Sequence edits in a minibinder against oomycete prefoldin subunit 5

The target is prefoldin subunit 5 from Oomycota, part of a chaperone that delivers unfolded proteins to a chaperonin. The site lies mainly on its helices, where nonpolar side chains sit among charged and polar ones. The binder is a helical protein of 69 residues. Every structure and binding effect described here is computed, and none is measured.

Target sequence: MSTPPKEVNLVDLSLEQLSSLKTQLEKELQQLTVSFRGLREAQSRFSESKAALQSMAAVDLNKDVLVPLTASLFIPGKIASKDDVLVDVGTGYFVEQSISKAEQFMDRKVEFLQSNTEQLKTVVDGKRNTLEAVLMIMQQKVQEAQPTRPGN

Starting binder: SRAEQMDEMAEELHDLLQAFMASGGDKEDGEKFLAHYEELSKMAEEDGDEETKLLAEVLMAIFQNKANQ

Predicted starting complex, target first:
């Protein structure tokens, strides 16, 4: 027996069953949307780090940069080396790496997160489309349930 | 390093997900994914690696969506 089309299955559901499905989909979408934002934020951080690493070739080791001690206090400093950086490996734990290895790491992380973000987006879009269909069918069933006038 | 191991495990988990999806949801591929998910999630929790925890949860959500089809 073949699986019926998704929209045909929804038409067969009662208003109570559709309401339960609506609530479930809304909860799942809320959770997935939080995860999607988290991935996009992580991707943005790695993309900025990659861009910074790519700009290191233009860094002047003799020029002062402002080093933040707090959000409101900066001191002048110099970059000691263009060859090594400290990389946050995801826990606030930093490791020293060459610029080449750090760039390779950022590149891998960006590509990896981008791929997973696109797959997650597909899942989210599919659930949104289902929710839209559920809402449309619920609206139709509510209209069909409007009181009828006494005829004869 | 431990961080490099976790990155490699996260990439392996992604690859296992792709194999599961390409096979149309083969049971053996799914079991391999679940086993690696459990291992990675445990390591990320022990290290407090929130980004790896998030990634594992995302891969699991994608896995569950395909497994339910």
């Amino acid at each position: 027996m073949s699986t019926p089309p998704k929209e045909v299955n929804l038409v067969d559901l009662s208003l109570e069953q559709l309401s339960s499905l609506k609530t479930q989909l809304e909860k799942e979408l809320q959770q997935l949307t939080v995860s999607f934002r988290g991935l996009r934020e992580a991707q943005s951080r790695f993309s900025e780090s990659k861009a910074a690493l790519q700009s290191m070739a233009a860094v002047d080791l003799n020029k002062d940069v402002l080093v933040p001690l707090t959000a409101s206090l900066f001191i002048p400093g110099k970059i000691a080396s263009k060859d090594d950086v400290l990389v946050d490996v995801g826990t606030g734990y930093f490791v020293e790496q060459s610029i080449s290895k750090a760039e390779q790491f950022m590149d891998r992380k960006v590509e990896f997160l981008q791929s997973n973000t696109e797959q997650l987006k597909t899942v989210v879009d599919g659930k949104r489309n289902t929710l839209e269909a559920v809402l449309m069918i619920m609206q139709q069933k509510v209209q069909e349930a409007q009181p009828t006038r006494p005829g004869n | 390093s431990r961080a490099e191991q976790m990155d490699e495990m996260a990439e392996e988990l992604h690859d296992l997900l792709q194999a599961f999806m390409a096979s149309g949801g083969d049971k053996e591929d799914g079991e391999k994914f679940l086993a690696h998910y459990e291992e990675l999630s445990k390591m990320a929790e022990e290290d407090g690696d929130e980004e790896t925890k998030l990634l594992a949860e995302v891969l699991m959500a994608i896995f569950q969506n395909k497994a339910n089809q």

In the starting model, binder helix 1 runs along target R108, K109, F112, N116 and Q119. Binder helix 3 rests on target S35, G38, L39, F112, Q119, L120 and V123. Edits always refer to the binder. Each variant is made from, and compared with, the best design up to that point, called the parent sequence.

Variant 1. E4R with Q18A is predicted to yield a much looser binder of the target. Both edits lie in helix 1. E4 only grazes target Q97, and R4 finds no lasting partner. Q18 hydrogen-bonds to target Q119, which alanine cannot do. Binder A3, D7 and I62 also lose their contacts with target V89, R108 and L120, respectively. The missing amide is a plausible cause, although the new positive charge may contribute.

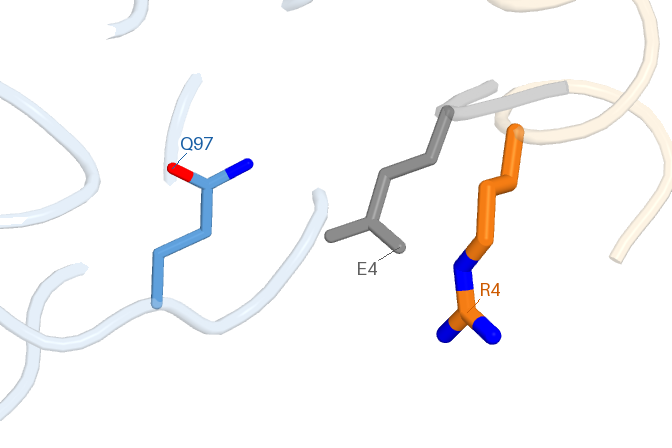
E4R near target Q97, with the old side chain in gray, the new one in orange and the target in blue. The close-ups each come from a single predicted structure, whose polar contacts are dashed; the text goes by what most predictions agree on, which may be fewer bonds.

Variant 2. Against the target, the E4A/H36L form is predicted to perform on a par with the parent sequence. A4 gives up the faint contact with target Q97, and position 36, in helix 2, stays clear of the target as either residue. Binder A3 again leaves target V89. These contacts near the start of helix 1 therefore seem dispensable, which points to Q18A or the arginine itself in variant 1. Neither edit is kept.

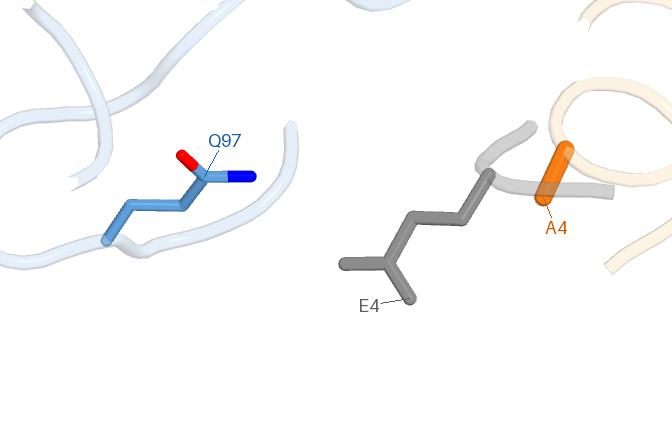
E4A beside target Q97.

Variant 3. The complex with the E51D/L55E/V58Q variant is expected to be far less tight than that with the parent sequence. No reliable binding arrangement emerges. In the parent's helix 3, E51 forms a salt bridge with target R45, L55 lies against target F112, and V58 meets target L39 and L120. The edits shorten the acid and put polar groups against nonpolar surface, where shedding water would probably be costly.

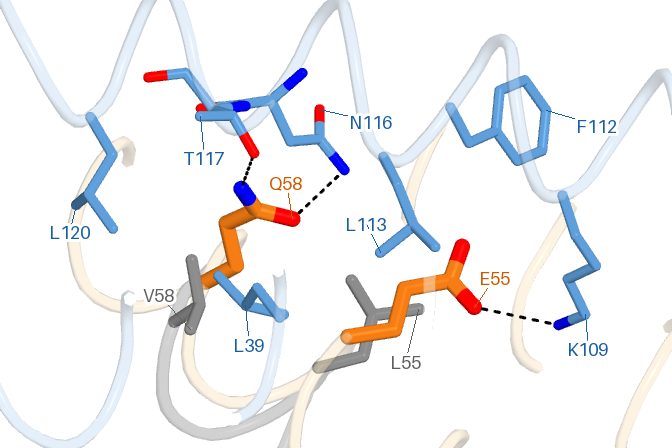
V58Q and L55E among target L39, F112, L113, N116 and L120.

Variant 4. M21K with N65D renders the binder more potent in the prediction. M21, in helix 1, has no persistent target contact, whereas K21 donates a hydrogen bond to target Q119. In helix 3, D65 rests on target V123 as N65 does. The added hydrogen bond is the visible gain, but the two effects are not separated. Both edits enter the parent sequence.

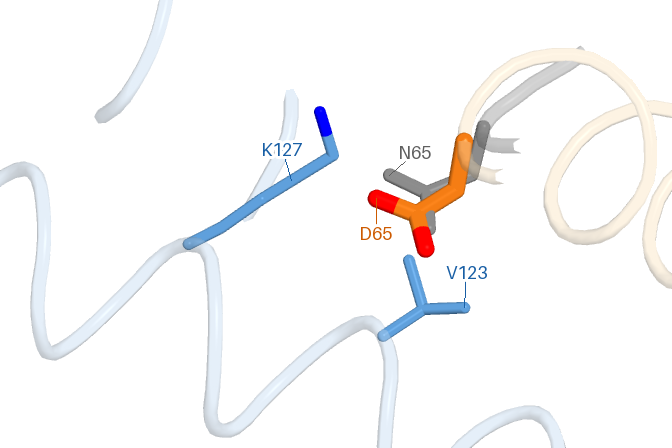
N65D with target V123 and K127.

Variant 5. E11M with D65L is classed by the prediction as strongly affinity-reducing. The binder cannot be placed on the target with confidence. In the parent, E11 pairs with target R108 and lies against target F112. Methionine could supply the packing but not the charge. Leucine would seem to suit target V123, yet it removes an acid near target K127. Either loss of negative charge could matter.

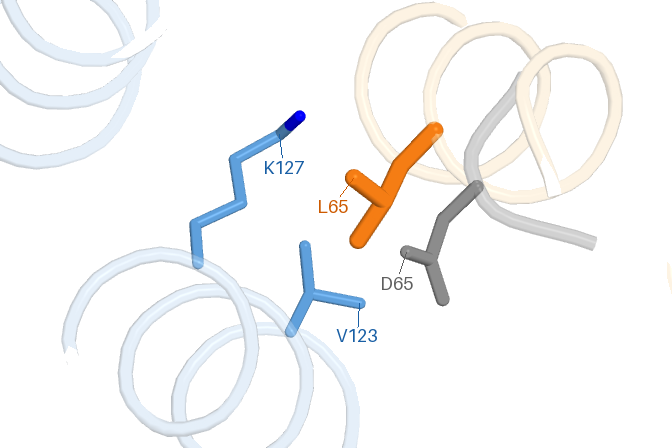
D65L with target V123 and K127.

Variant 6. H14Q with I62Y is predicted to give a much looser binder. The model settles on no dependable complex. H14, in helix 1, covers target F112 and hydrogen-bonds to target N116, and glutamine retains polarity but lacks the flat ring. I62, in helix 3, fits against target Q119 and L120, where tyrosine may be too bulky.

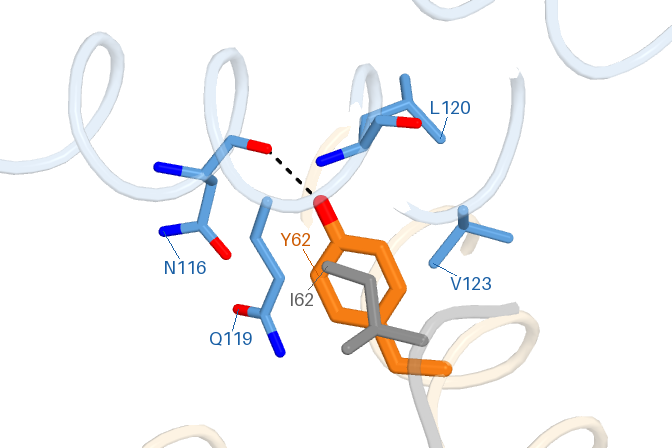
I62Y facing target N116, Q119, L120 and V123.

Variant 7. The H14F/E57K form is expected to perform better than the parent sequence. F14 gives up the hydrogen bond to target N116 but packs against target F112, S115 and N116. A larger, nonpolar ring plausibly covers this patch better than histidine. K57, in helix 3, just brushes target S35, where E57 has no stable contact. Binder E51 also gains packing with target F46 and a salt bridge to target K109, so the benefit may extend beyond position 14. Both edits are carried forward.

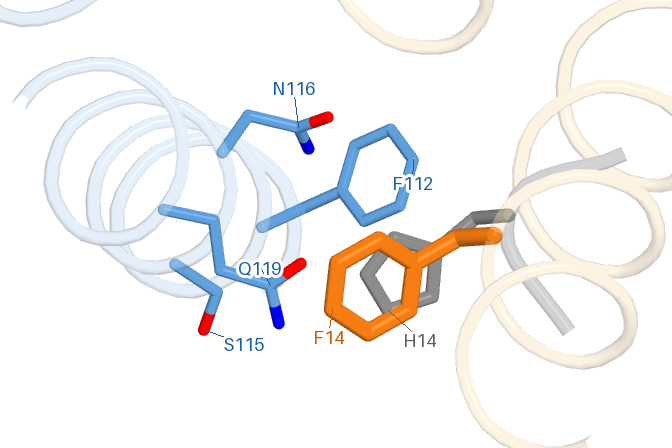
H14F against target F112, S115, N116 and Q119.

Variant 8. The modelled complex with the V58T/I62F variant is far weaker than that with the parent sequence. Its geometry is left uncertain. Threonine matches valine in shape but offers a hydroxyl to target L39 and L120. Phenylalanine puts a rigid ring where I62 nestles against target Q119, L120 and V123. The result echoes variants 3 and 6, suggesting that this stretch of helix 3 needs compact aliphatic side chains.

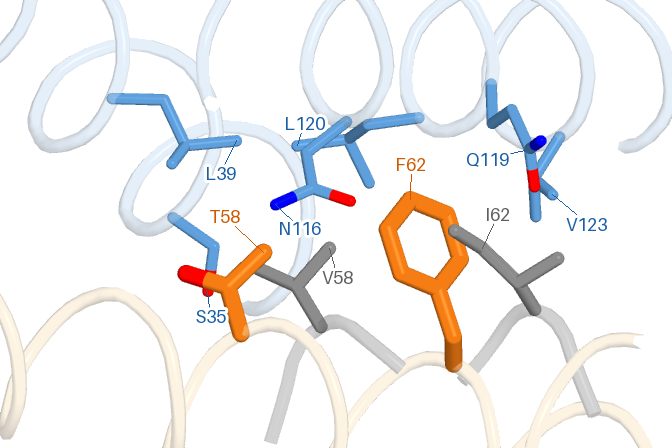
I62F and V58T with target L39, Q119, L120 and V123.

Variant 9. D26S, T52I and L59N together render the binder more potent, as computed. Position 26, in a loop, and position 52, in helix 3, make no sustained target contact before or after. L59, also in helix 3, scarcely reaches target N116, whereas N59 hydrogen-bonds to it. Matching an amide to an amide is the likeliest explanation, though the other edits could act through the binder's fold. All three join the parent sequence.

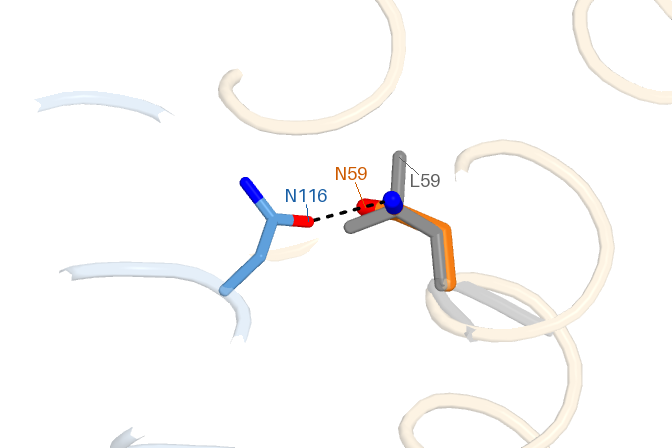
L59N beside target N116.

Variant 10. The predicted class of E11D with L17V is strongly affinity-reducing. The binder adopts a different position, in which D11 pairs with target K27 in place of the contacts E11 makes with target R108 and F112. V17, in helix 1, loses the light touch of L17 on target Q119. Aspartate keeps the charge but has less reach, so with variant 5 this suggests that position 11 needs both. Valine, a poorer helix former than leucine, may share the blame.

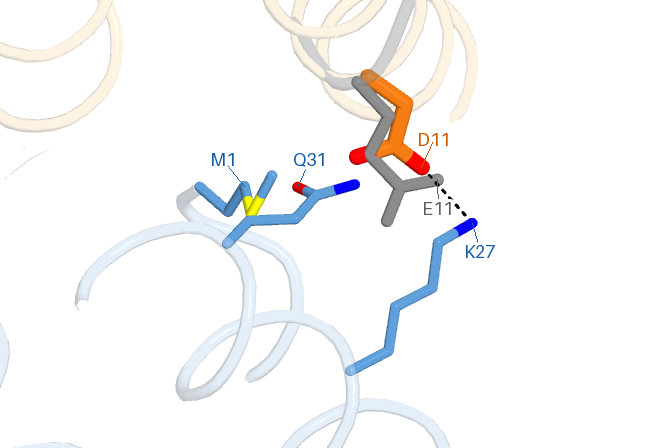
E11D with target M1, K27 and Q31, the parent binder overlaid on the variant's pose.

Variant 11. Q18F with E51R is expected to yield a much looser binder. No trustworthy placement is found. Phenylalanine cannot reproduce the hydrogen bond from Q18 to target Q119. In the parent, E51 lies against target F46 and pairs with target K109, which an arginine would probably repel. Either change could account for the result.

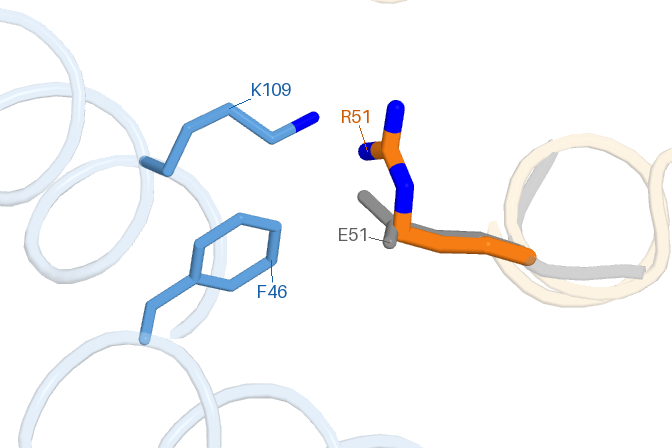
E51R with target F46 and K109, the variant overlaid on the parent's pose.

Variant 12. The F14H/A19K/N59Q form is predicted to perform worse than the parent sequence. F14 by now spans target F112, S115, N116 and Q119, while H14 reaches only F112. Q59 preserves the hydrogen bond to target N116, and position 19, in helix 1, remains out of contact. The shrunken footprint at position 14 is the most evident cause, in agreement with variant 7.

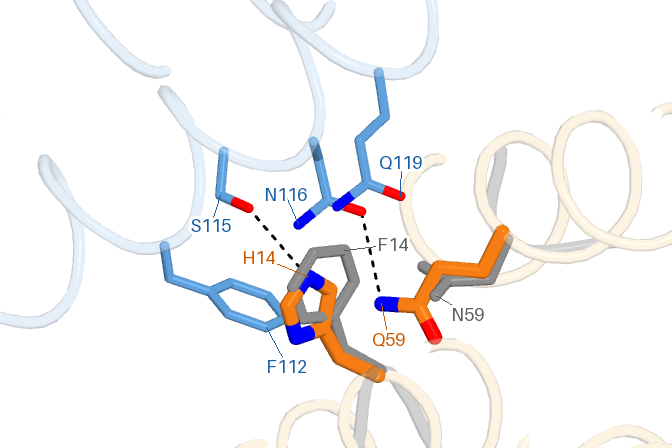
F14H and N59Q with target F112, S115, N116 and Q119.

Variant 13. The complex with the Q18R/K21D variant is computed to be less tight than that with the parent sequence. The binder sits differently, and neither new side chain holds on to the target. In the parent, Q18 and K21 both hydrogen-bond to target Q119 from neighboring turns of helix 1. Arginine may be too long and aspartate too short to maintain that arrangement.

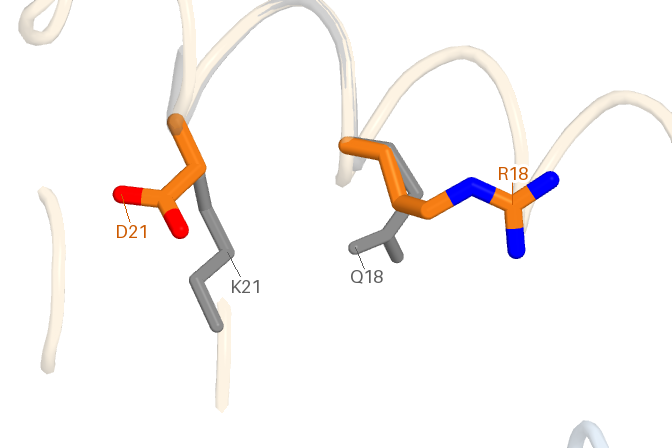
Q18R and K21D, the parent binder overlaid on the variant's pose, with no target residue near enough to draw.

Variant 14. D7A with F14A renders the binder far less potent in the prediction. The model offers no convincing complex. The edits remove the salt bridge from D7 to target K109 and the ring that covers target F112 and its neighbors. Helix 1 thus loses both a charged and a nonpolar anchor, and their shares cannot be told apart.

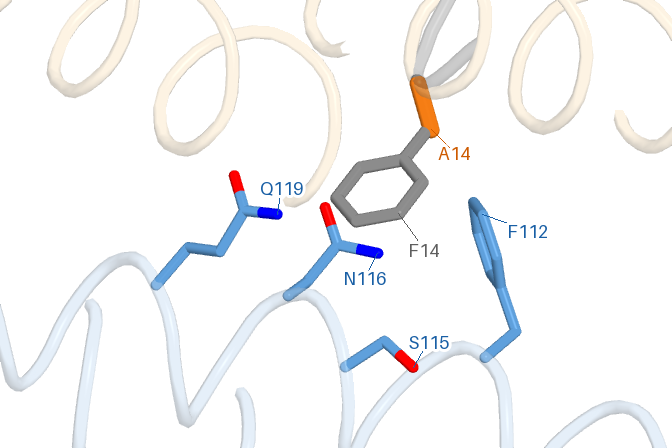
F14A with target F112, S115, N116 and Q119, the variant overlaid on the parent's pose.

Variant 15. L17F with I62V is predicted to be strongly affinity-reducing. F17 packs against target Q119 more fully than L17, but the hydrogen bond from binder K21 to that residue disappears. The smaller V62 keeps target Q119 while losing target L120 and V123. Together with variants 6 and 8, this suggests that isoleucine is close to the best size for position 62, although the ring at 17 may also crowd the interface.

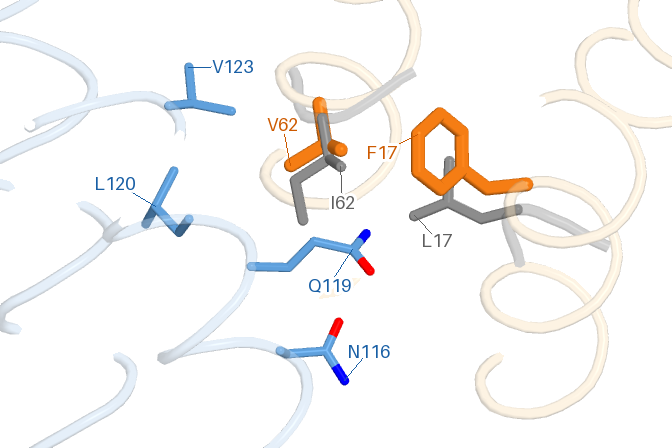
I62V and L17F with target N116, Q119, L120 and V123.

Variant 16. L55F with N59H is expected to yield a looser binder. In the parent, L55 sits against target F112, L113 and N116, and N59 hydrogen-bonds to N116. The variant docks elsewhere, with F55 on target M1 and L32, and H59 packed against and hydrogen-bonded to target S35. The rings may be too large for the original site, and the new contacts apparently do not compensate.

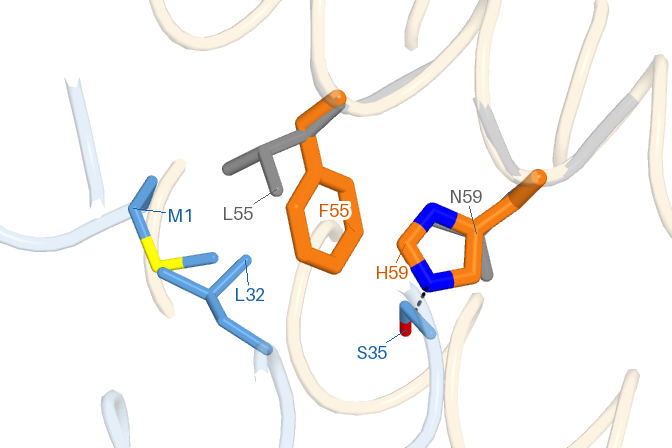
L55F and N59H with target M1, L32 and S35, the parent binder overlaid on the variant's pose.

Variant 17. The L17Y/K21H form is predicted to perform far worse than the parent sequence. The binder shifts, and neither new residue engages target Q119 or any other partner. Binder A10, Q18 and E51 also lose their contacts with target F112, Q119 and K109, respectively. Histidine probably lacks the reach of lysine, and a ring at position 17 may again disturb the hydrogen bonding nearby.

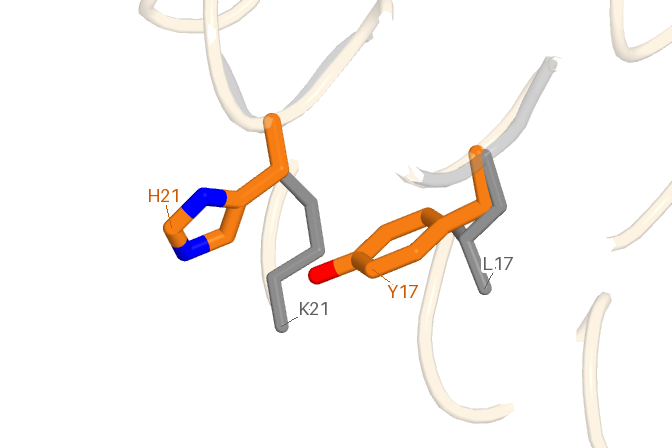
K21H and L17Y, the parent binder overlaid on the variant's pose, with no target residue near enough to draw.

The best design overall is variant 9, which carries H14F, M21K, D26S, T52I, E57K, L59N and N65D. It is predicted to bind far better than the starting design, and its interface is modelled with confidence.

Final binder: SRAEQMDEMAEELFDLLQAFKASGGSKEDGEKFLAHYEELSKMAEEDGDEEIKLLAKVNMAIFQDKANQ

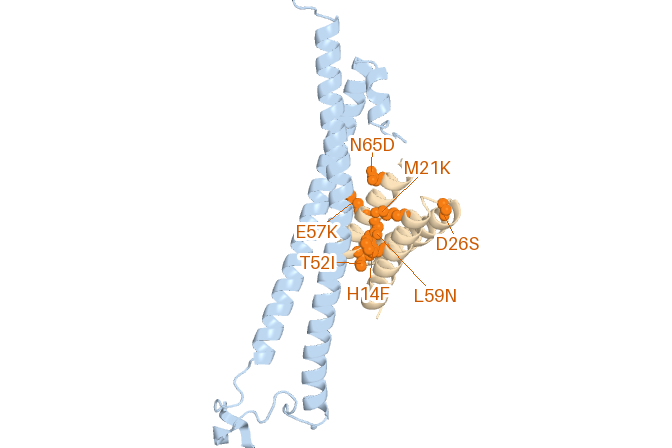
The final complex, with the target in pale blue, the binder in pale orange and side chains that differ from the start as orange spheres.

The predictions favor a nonpolar core built from binder helices 1 and 3, though each preference is inferred from combined edits. Phenylalanine at binder position 14 covers target F112, assisted by A10 and L55. Binder L54 and V58 meet target L39, and V58 and I62 meet target L120, with I62 extending to V123.

Around this core, the predictions favor acids at binder positions 7, 11 and 51, facing target R108 and K109, with the longer glutamate at 11 and 51. They also favor Q18 and K21 for hydrogen bonds to target Q119, an amide at 59 for target N116, and a small polar residue such as aspartate at 65. The changes to avoid are polar groups at 55 and 58, aromatic rings at 17, 55 and 62, smaller side chains at 14 and 62, and anything that removes the salt bridges or the hydrogen bonds to target Q119.